# Mutating a minibinder against a Paenibacillaceae DUF5678 protein

The target is a DUF5678 domain-containing protein from Paenibacillaceae, or possibly one domain of it: MSDLRWNEVQERFPNEWVVFEATKAYSKEGQRYIEEMTVIDVFEDSSKALKRYSELHQQAPHREYCFFHTSRPEVVARERYMGIRGPR

The starting design is a 90-residue minibinder: QNITPNEFIDLMDETAHNWVETTDPEIKKQTLLEGAKVVRIKLRQVGKTPPSRKLATAYRRFLAGPGDTDIQYKFLSAVADLQQELILAQ

Backbone model:
Amino acid sequence: MSDLRWNEVQERFPNEWVVFEATKAYSKEGQRYIEEMTVIDVFEDSSKALKRYSELHQQAPHREYCFFHTSRPEVVARERYMGIRGPR
Amino acid sequence: QNITPNEFIDLMDETAHNWVETTDPEIKKQTLLEGAKVVRIKLRQVGKTPPSRKLATAYRRFLAGPGDTDIQYKFLSAVADLQQELILAQ
Repeated sequence: MSDLRWNEVQERFPNEWVVFEATKAYSKEGQRYIEEMTVIDVFEDSSKALKRYSELHQQAPHREYCFFHTSRPEVVARERYMGIRGPR
Repeated sequence: QNITPNEFIDLMDETAHNWVETTDPEIKKQTLLEGAKVVRIKLRQVGKTPPSRKLATAYRRFLAGPGDTDIQYKFLSAVADLQQELILAQ
């Protein structure tokens, strides 16, 4: 498997739901920016992508799995934390 | 009450991540019940398109059976489809 940038994923799998592992990412201002990723599976159906993501997460919760549709211009996610967040 | 497209996308991304991270069925249910409040508001704002109709159906089914795992998956899948429509409209 090779690491890809999001624009390369979008070119390879247009209009698809992509399940991937982030392999290069950083956090800024409470958001997680994913620079490089390894594609695991691709689906037309969001329900299948969600199910696959859920299985991967349950098996290896330490690994940074994500799923997004390739229509998203960038892959950014809010950082997860346990407590209540104040307004920003 | 209005929720912008980006606010809907962000709030429901957080809901889905929280839903996946817990194994407790009661916490999964409560997580989605909170997200359903956001969905109800957003559905009043959007026009009737295939994704918004799918979500409206999935939302009503979720409220009728919120502890059912298959219904929970279908609800979140319908949310994801509306998120995609909102992204493409921008």

The site on the target includes a helical stretch bearing Ser46, Ser47, Leu50, Lys51, Tyr53, Ser54 and His57. It also takes in Trp17, Phe67, His69 and Arg78 on strands, Asp45, Ser71, Arg72 and Pro73 in loops, and the helical Tyr81. The binder faces this surface mainly with its helices 1 and 4.

Every structure and outcome here is computed, by modelling complexes and comparing their interfaces, and none is measured. Each round makes one mutation in the baseline, the best design so far.

## Helix 1 and the margins of the interface

Problem 1. Binder Asp13, on helix 1, forms a salt bridge with target Arg72. Is a gain, a loss or no change predicted from mutating aspartate 13 to tryptophan?

Solution. No change, so the starting design remains the baseline. Trp13 lies against target Phe67 and Phe68 and hydrogen-bonds to the Phe67 backbone. Binder His17 and Glu21 also settle against target Tyr53 and His57, respectively. The new contacts may simply offset the lost salt bridge.

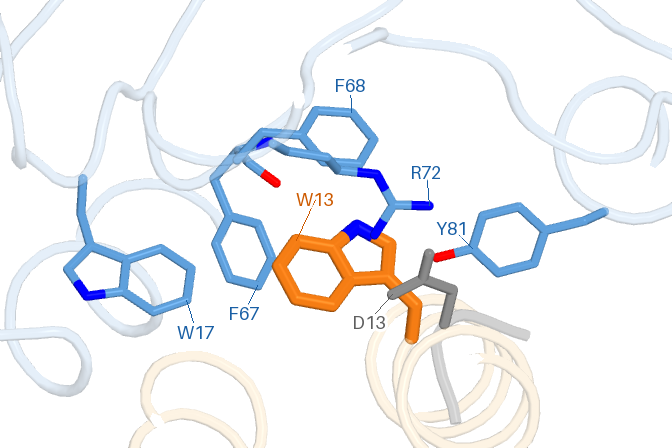
Aspartate 13 to tryptophan, with the old side chain gray, the new one orange, and target Trp17, Phe67, Phe68, Arg72 and Tyr81 blue. Throughout, dashed lines are the polar contacts of just the one model drawn; the text follows the consensus of the predictions, so the two can differ.

Problem 2. Binder Thr22 sits in a loop and makes no lasting contact with the target. How is predicted binding affected by threonine 22 to histidine?

Solution. It isn't, really. The histidine finds no steady partner either, which probably explains the result. Elsewhere, binder Tyr73 loses its hydrogen bond to target Ser54, at no evident cost.

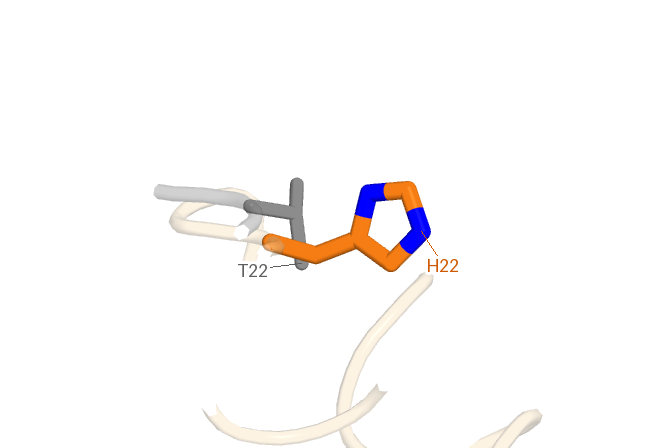
Threonine 22 to histidine, with no target residue near enough to draw.

Problem 3. Binder Glu21, on helix 1, only grazes target His57 and Arg80. True or false: glutamate 21 to lysine is expected to cost the binder some of its binding.

Solution. False; predicted binding is retained. Lys21 just brushes target His57, and binder Tyr73 again loses its hydrogen bond. Since reversing the charge has so little effect, charge here probably contributes little.

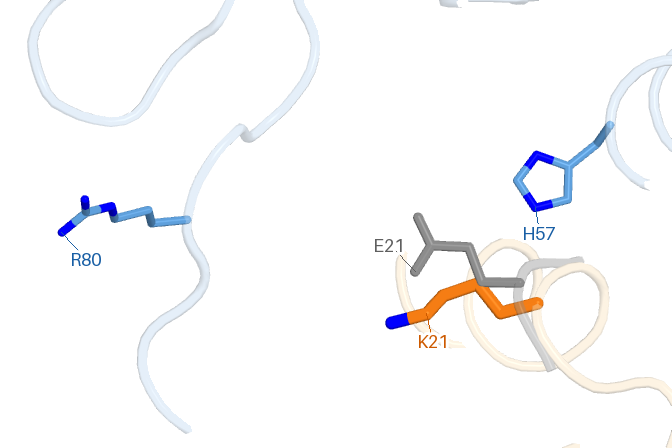
Glutamate 21 to lysine, beside target His57 and Arg80.

Problem 4. The baseline still has Glu21, at the fringe of target His57 and Arg80. Is modelled binding better after glutamate 21 to isoleucine, or not?

Solution. Not better; unchanged. The branched, nonpolar side chain does rest against target His57, but that patch of contact is apparently too minor to matter.

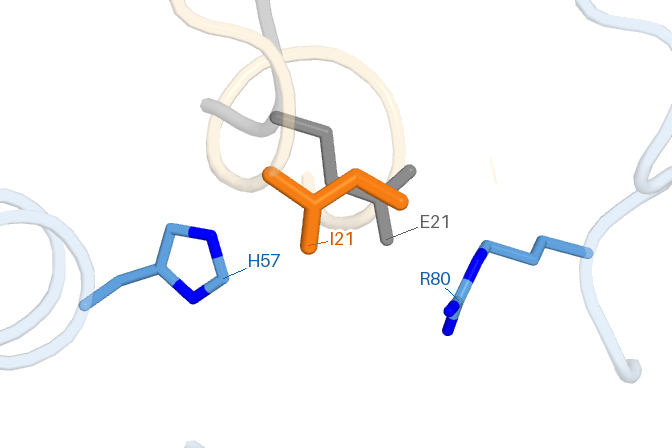
Glutamate 21 to isoleucine, with target His57 and Arg80.

Problem 5. Binder Gln83, on helix 4, makes glancing contact with target Arg72. Does glutamine 83 to phenylalanine bring a computed gain, loss or no change?

Solution. No change. An aromatic ring can stack on arginine, but Phe83 forms no stable contact. Binder Leu88 also leaves target Ser71, and binder Tyr73 drops its hydrogen bond, without a clear penalty.

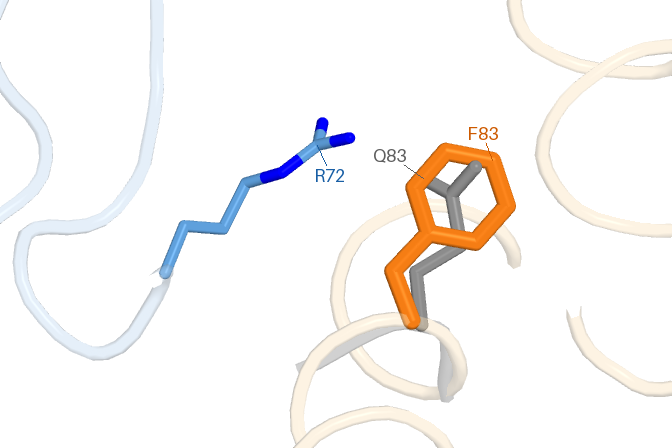
Glutamine 83 to phenylalanine, near target Arg72.

Problem 6. Binder Asn18, on helix 1, leans on target Arg80. How does asparagine 18 to glutamate affect predicted binding?

Solution. It doesn't, really. Despite the opposite charges, no salt bridge forms, and Glu18 has no regular contact with the target. Binder Tyr73 loses its hydrogen bond too. The asparagine's contact seems dispensable.

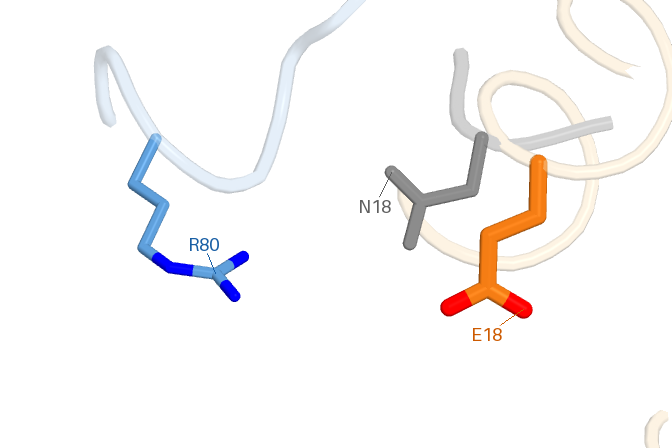
Asparagine 18 to glutamate, near target Arg80.

Problem 7. Binder Gly67 lies in a loop, with no settled partner on the target. True or false: glycine 67 to aspartate would cost some predicted binding.

Solution. False; it is retained. Asp67 likewise stays free of the target, so its charge probably has little to act on. The bond from binder Tyr73 to target Ser54 is absent here as well.

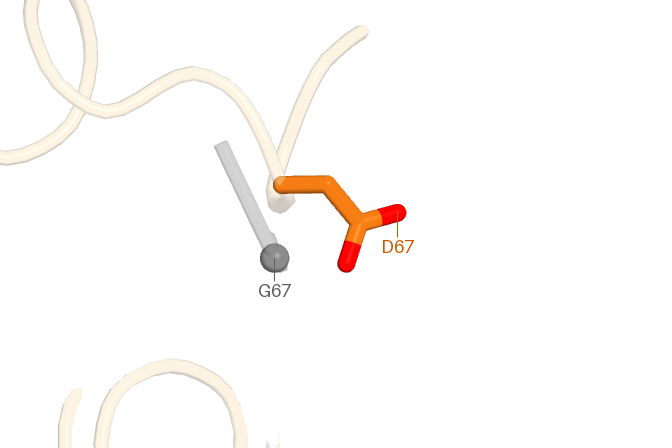
Glycine 67 to aspartate, with no target residue close enough to show.

Problem 8. Binder Thr22 is still in its loop, without a steady target contact. Is computed binding better after threonine 22 to glutamine, or not?

Solution. Not better; about the same. Gln22 gains no persistent contact, and binder Tyr73 lets go of target Ser54. Like the histidine round, this suggests that position 22 lies outside the working interface. No mutation so far is carried forward.

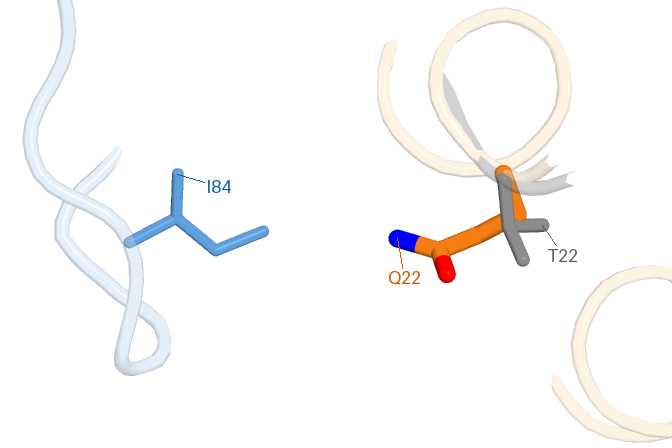
Threonine 22 to glutamine, with target Ile84.

## The face of helix 4

Problem 9. Binder Ser77 hydrogen-bonds to target Ser46 through both side chain and backbone. It also sits against target Ser47 and bonds to that residue's backbone. Gain, loss or no change in predicted binding from serine 77 to tryptophan?

Solution. Loss, and the baseline keeps its serine. The mutant cannot be placed reliably on the target, so its contacts are unknown. A plausible inference is that the bulky indole has no room where helix 4 runs close to the target's serines.

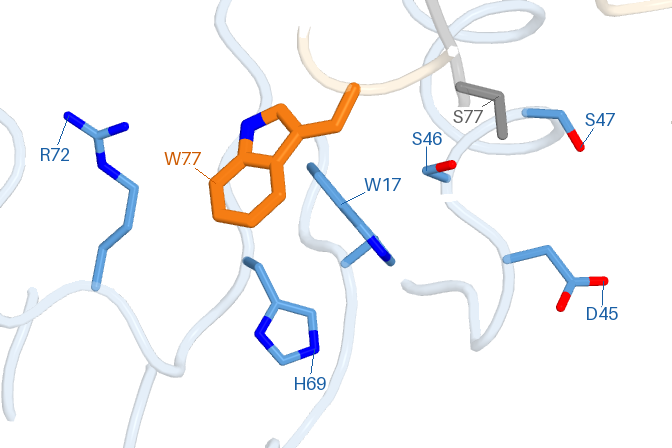
Serine 77 to tryptophan, among target Trp17, Asp45, Ser46, Ser47, His69 and Arg72.

Problem 10. Binder Tyr73 lays its ring on target Leu50 and Lys51 and hydrogen-bonds to target Ser54. How is modelled binding affected by tyrosine 73 to phenylalanine?

Solution. It isn't, really, and the tyrosine stays. Removing the hydroxyl ends the hydrogen bond, while the ring keeps its packing. That bond also vanishes harmlessly in several earlier rounds, so it appears to be worth little.

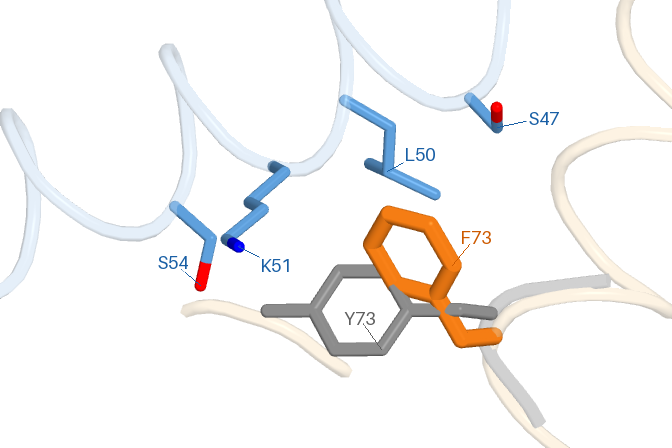
Tyrosine 73 to phenylalanine, with target Ser47, Leu50, Lys51 and Ser54.

Problem 11. Binder Gln84 rests against target His69 and hydrogen-bonds to it. True or false: glutamine 84 to asparagine is predicted to cost the binder some of its binding.

Solution. False; it gains a great deal of predicted binding, and this design becomes the baseline. Asn84 keeps the amide on a side chain one carbon shorter, and now hydrogen-bonds to target Ser71 and lies against target Arg72.

The whole binder shifts. Its Glu21 gains a hydrogen bond to target His57, and its Ser77 presses against target Ser46. Meanwhile binder Asp13 loses its salt bridge, binder Tyr73 loses its hydrogen bond, and binder Ala80 leaves target Trp17. The shorter amide may allow a better overall seating, though with so much moving, no single contact can take the credit.

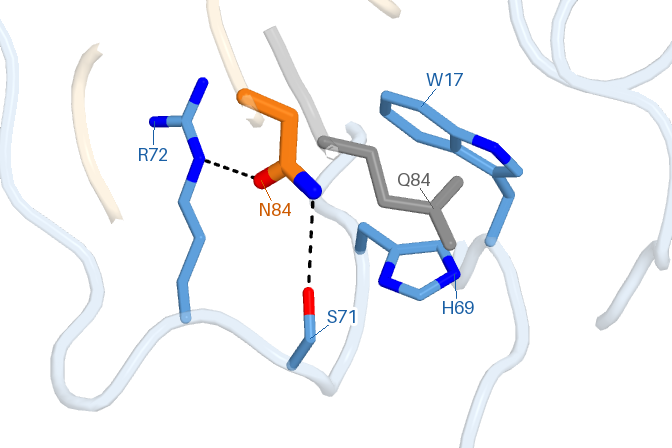
Glutamine 84 to asparagine, with target Trp17, His69, Ser71 and Arg72.

Problem 12. In the Asn84 baseline, binder Ser77 touches target Ser46 and Ser47, hydrogen-bonding to the former and to the backbone of the latter. Is predicted binding better after serine 77 to glycine, or not?

Solution. Better, yes, and by a wide margin. Gly77 joins Asn84 in the baseline. The glycine itself makes only a backbone hydrogen bond to target Ser46. Around it, however, binder Lys54 gains a salt bridge with target Asp45, binder Ala80 returns to target Trp17, and binder Asp81 hydrogen-bonds to that same tryptophan.

Glycine usually destabilizes a helix, but here removing the side chain probably lets the surfaces fit more closely. Tight space would also explain the setback with tryptophan at this position.

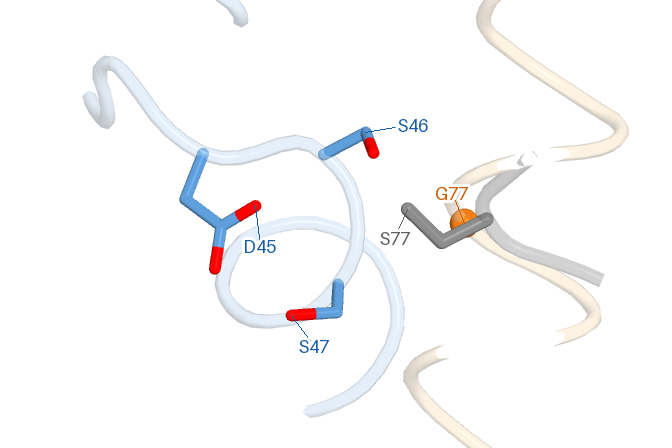
Serine 77 to glycine, facing target Asp45, Ser46 and Ser47.

Problem 13. Binder Tyr73 now lies on target Leu50 and Lys51 without a hydrogen bond. Is a gain, a loss or no change expected from tyrosine 73 to leucine?

Solution. No change, and the baseline stands. Leucine meets the same target residues, which suggests that this patch accepts a nonpolar side chain with or without an aromatic ring.

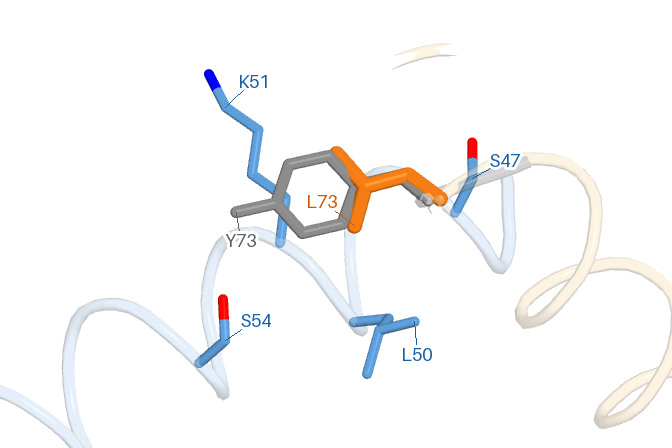
Tyrosine 73 to leucine, with target Ser47, Leu50, Lys51 and Ser54.

Problem 14. Binder Tyr73 still covers target Leu50 and Lys51. With Gly77 and Asn84 in the binder, how is computed binding affected by tyrosine 73 to phenylalanine?

Solution. Hardly at all, so it is not kept. Phe73 contacts target Leu50, Lys51 and Ser54, while binder Leu88 slips off target Arg72. The hydroxyl appears unnecessary in this baseline too.

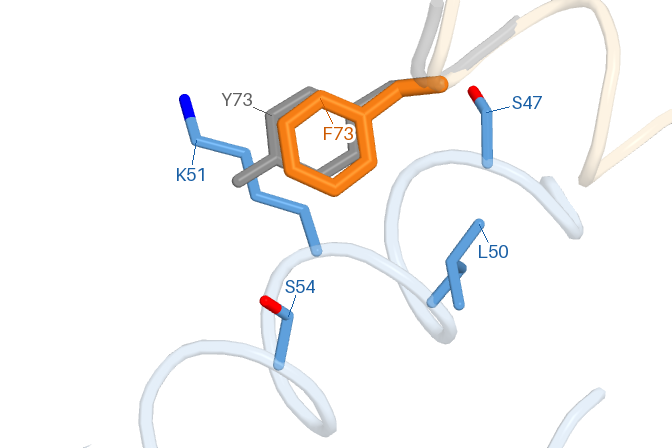
Tyrosine 73 to phenylalanine, beside target Ser47, Leu50, Lys51 and Ser54.

## Around the target's strands and loops

Problem 15. Binder Asp10, on helix 1, lies against target Arg78 and forms a salt bridge with it. True or false: aspartate 10 to glutamate would cost some modelled binding.

Solution. False; it is retained, with no gain to carry forward. Glu10 loses the packing but preserves the salt bridge. The flexible arginine can presumably accommodate an acid of either length.

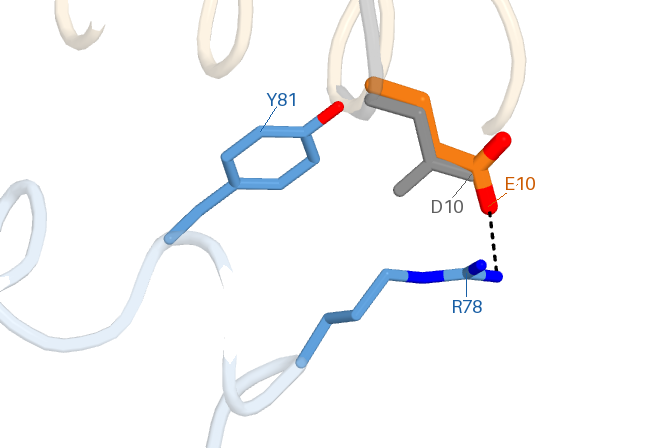
Aspartate 10 to glutamate, with target Arg78 and Tyr81.

Problem 16. Binder Ile87, near the end of helix 4, rests on target Arg72. Is predicted binding better after isoleucine 87 to tryptophan, or not?

Solution. Not better; unchanged, and the isoleucine stays. Trp87 spans target Arg72 and Pro73. Binder Asn84 adds contact with target Trp17 and a hydrogen bond to target Arg72, while binder Leu88 loses touch with that arginine. The contacts do not explain why the additions bring no benefit.

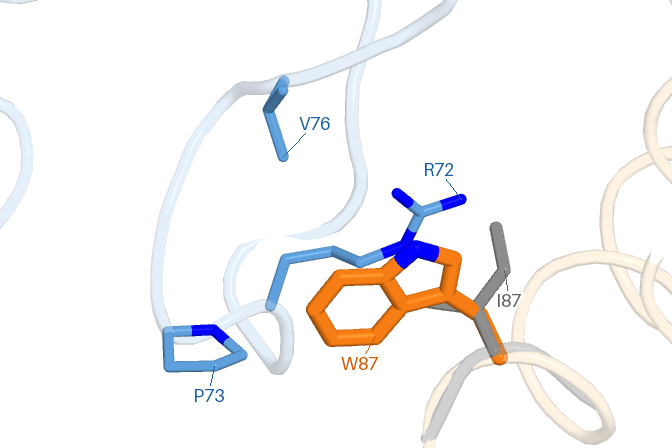
Isoleucine 87 to tryptophan, near target Arg72, Pro73 and Val76.

Problem 17. Binder Asp81, on helix 4, hydrogen-bonds to target Trp17 and Ser46. Gain, loss or no change in computed binding from aspartate 81 to histidine?

Solution. Loss, so the aspartate stays. His81 touches both target residues and still bonds to Ser46, but no longer to Trp17. Binder Lys54 also loses a hydrogen bond to target Ser46. A compact carboxylate can accept hydrogen bonds from an indole and a hydroxyl at once, an arrangement that the larger, mostly neutral ring probably cannot reproduce.

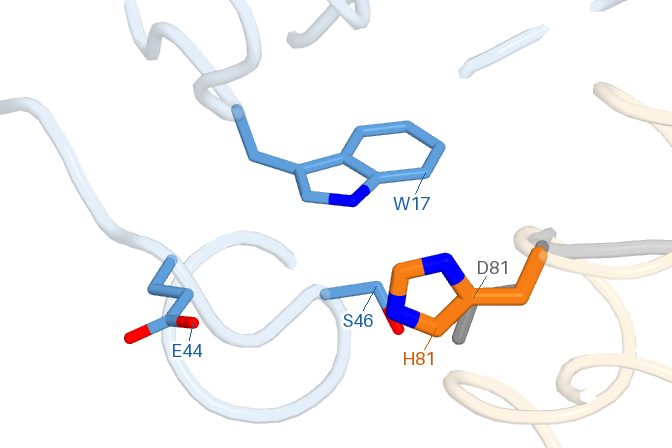
Aspartate 81 to histidine, with target Trp17, Glu44 and Ser46.

Problem 18. Binder Lys54 reaches from helix 3 to form a salt bridge with target Asp45 and a hydrogen bond with target Ser46. How is predicted binding affected by lysine 54 to threonine?

Solution. It isn't, really, and the baseline stands. The short threonine keeps neither interaction. Polar contacts must compete with water, so these may bring little net benefit. This also suggests that the loss with binder His81 is not mainly due to the lysine's broken bond.

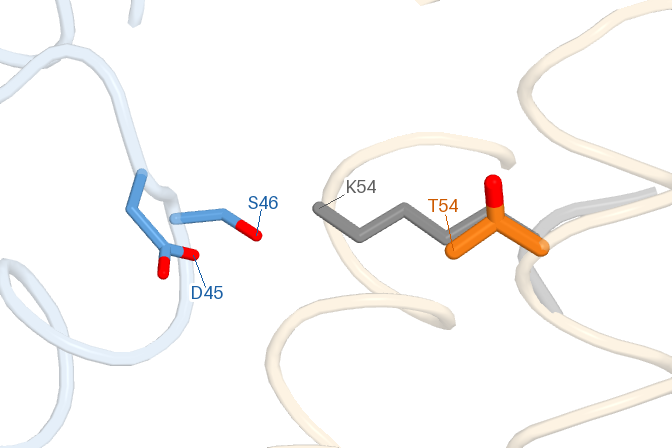
Lysine 54 to threonine, near target Asp45 and Ser46.

Problem 19. In the current baseline, binder Asp13 sits against target Tyr81. True or false: aspartate 13 to tryptophan is expected to cost this design some binding.

Solution. False; predicted binding holds level, and the mutation is not adopted. Trp13 lies across target Tyr81 and Met82, and binder Asn84 picks up contact with target Trp17. The new tryptophan has different partners than in round 1 but the same outcome, so position 13 seems to have little influence.

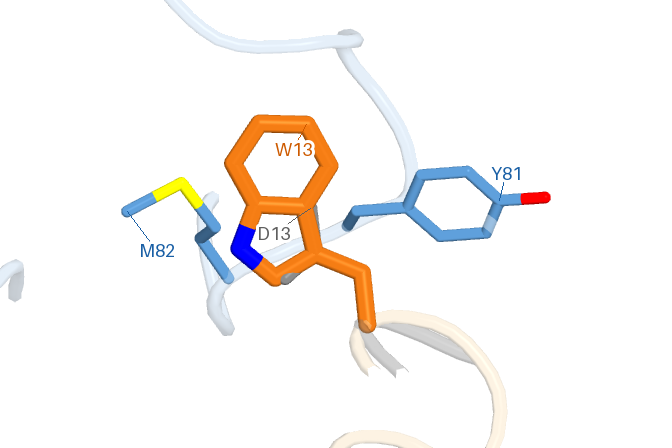
Aspartate 13 to tryptophan, with target Tyr81 and Met82.

## The interface as a whole

The best design comes from round 12 and carries glutamine 84 to asparagine and serine 77 to glycine. It is predicted to bind far better than the starting design, and its interface is modelled with confidence.

Its sequence is: QNITPNEFIDLMDETAHNWVETTDPEIKKQTLLEGAKVVRIKLRQVGKTPPSRKLATAYRRFLAGPGDTDIQYKFLGAVADLQNELILAQ

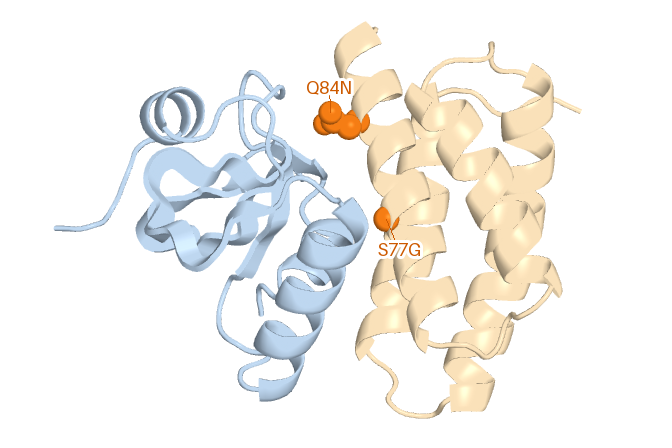
The whole final complex, with the target pale blue, the binder pale orange and the side chains that differ from the start as orange spheres.

The predictions favor a binder whose helix 4 fits closely to the target, with positions 77, 81 and 84 mattering most among those varied. They favor glycine at 77, opposite target Ser46 and Ser47; aspartate at 81, bonding to target Trp17 and Ser46; and the short amide of asparagine at 84, beside target Ser71 and Arg72.

The surrounding binder positions are more forgiving. Tyrosine, phenylalanine or leucine at 73 can cover target Leu50 and Lys51, either acid at 10 pairs with target Arg78, and isoleucine or tryptophan at 87 suits target Arg72. Binder Trp19 and Leu76 meet target Leu50, binder Val20 meets target Tyr53 and His57, and binder Ala80 meets target Trp17, though no round tests these nonpolar residues.

The predictions argue against bulk at binder position 77, histidine at 81 and the longer glutamine at 84. They show no reward for large aromatics at 13, 83 or 87, or for the changes at 18, 21, 22, 54 and 67. Against this target, they favor a close central fit over extra contacts at the margins.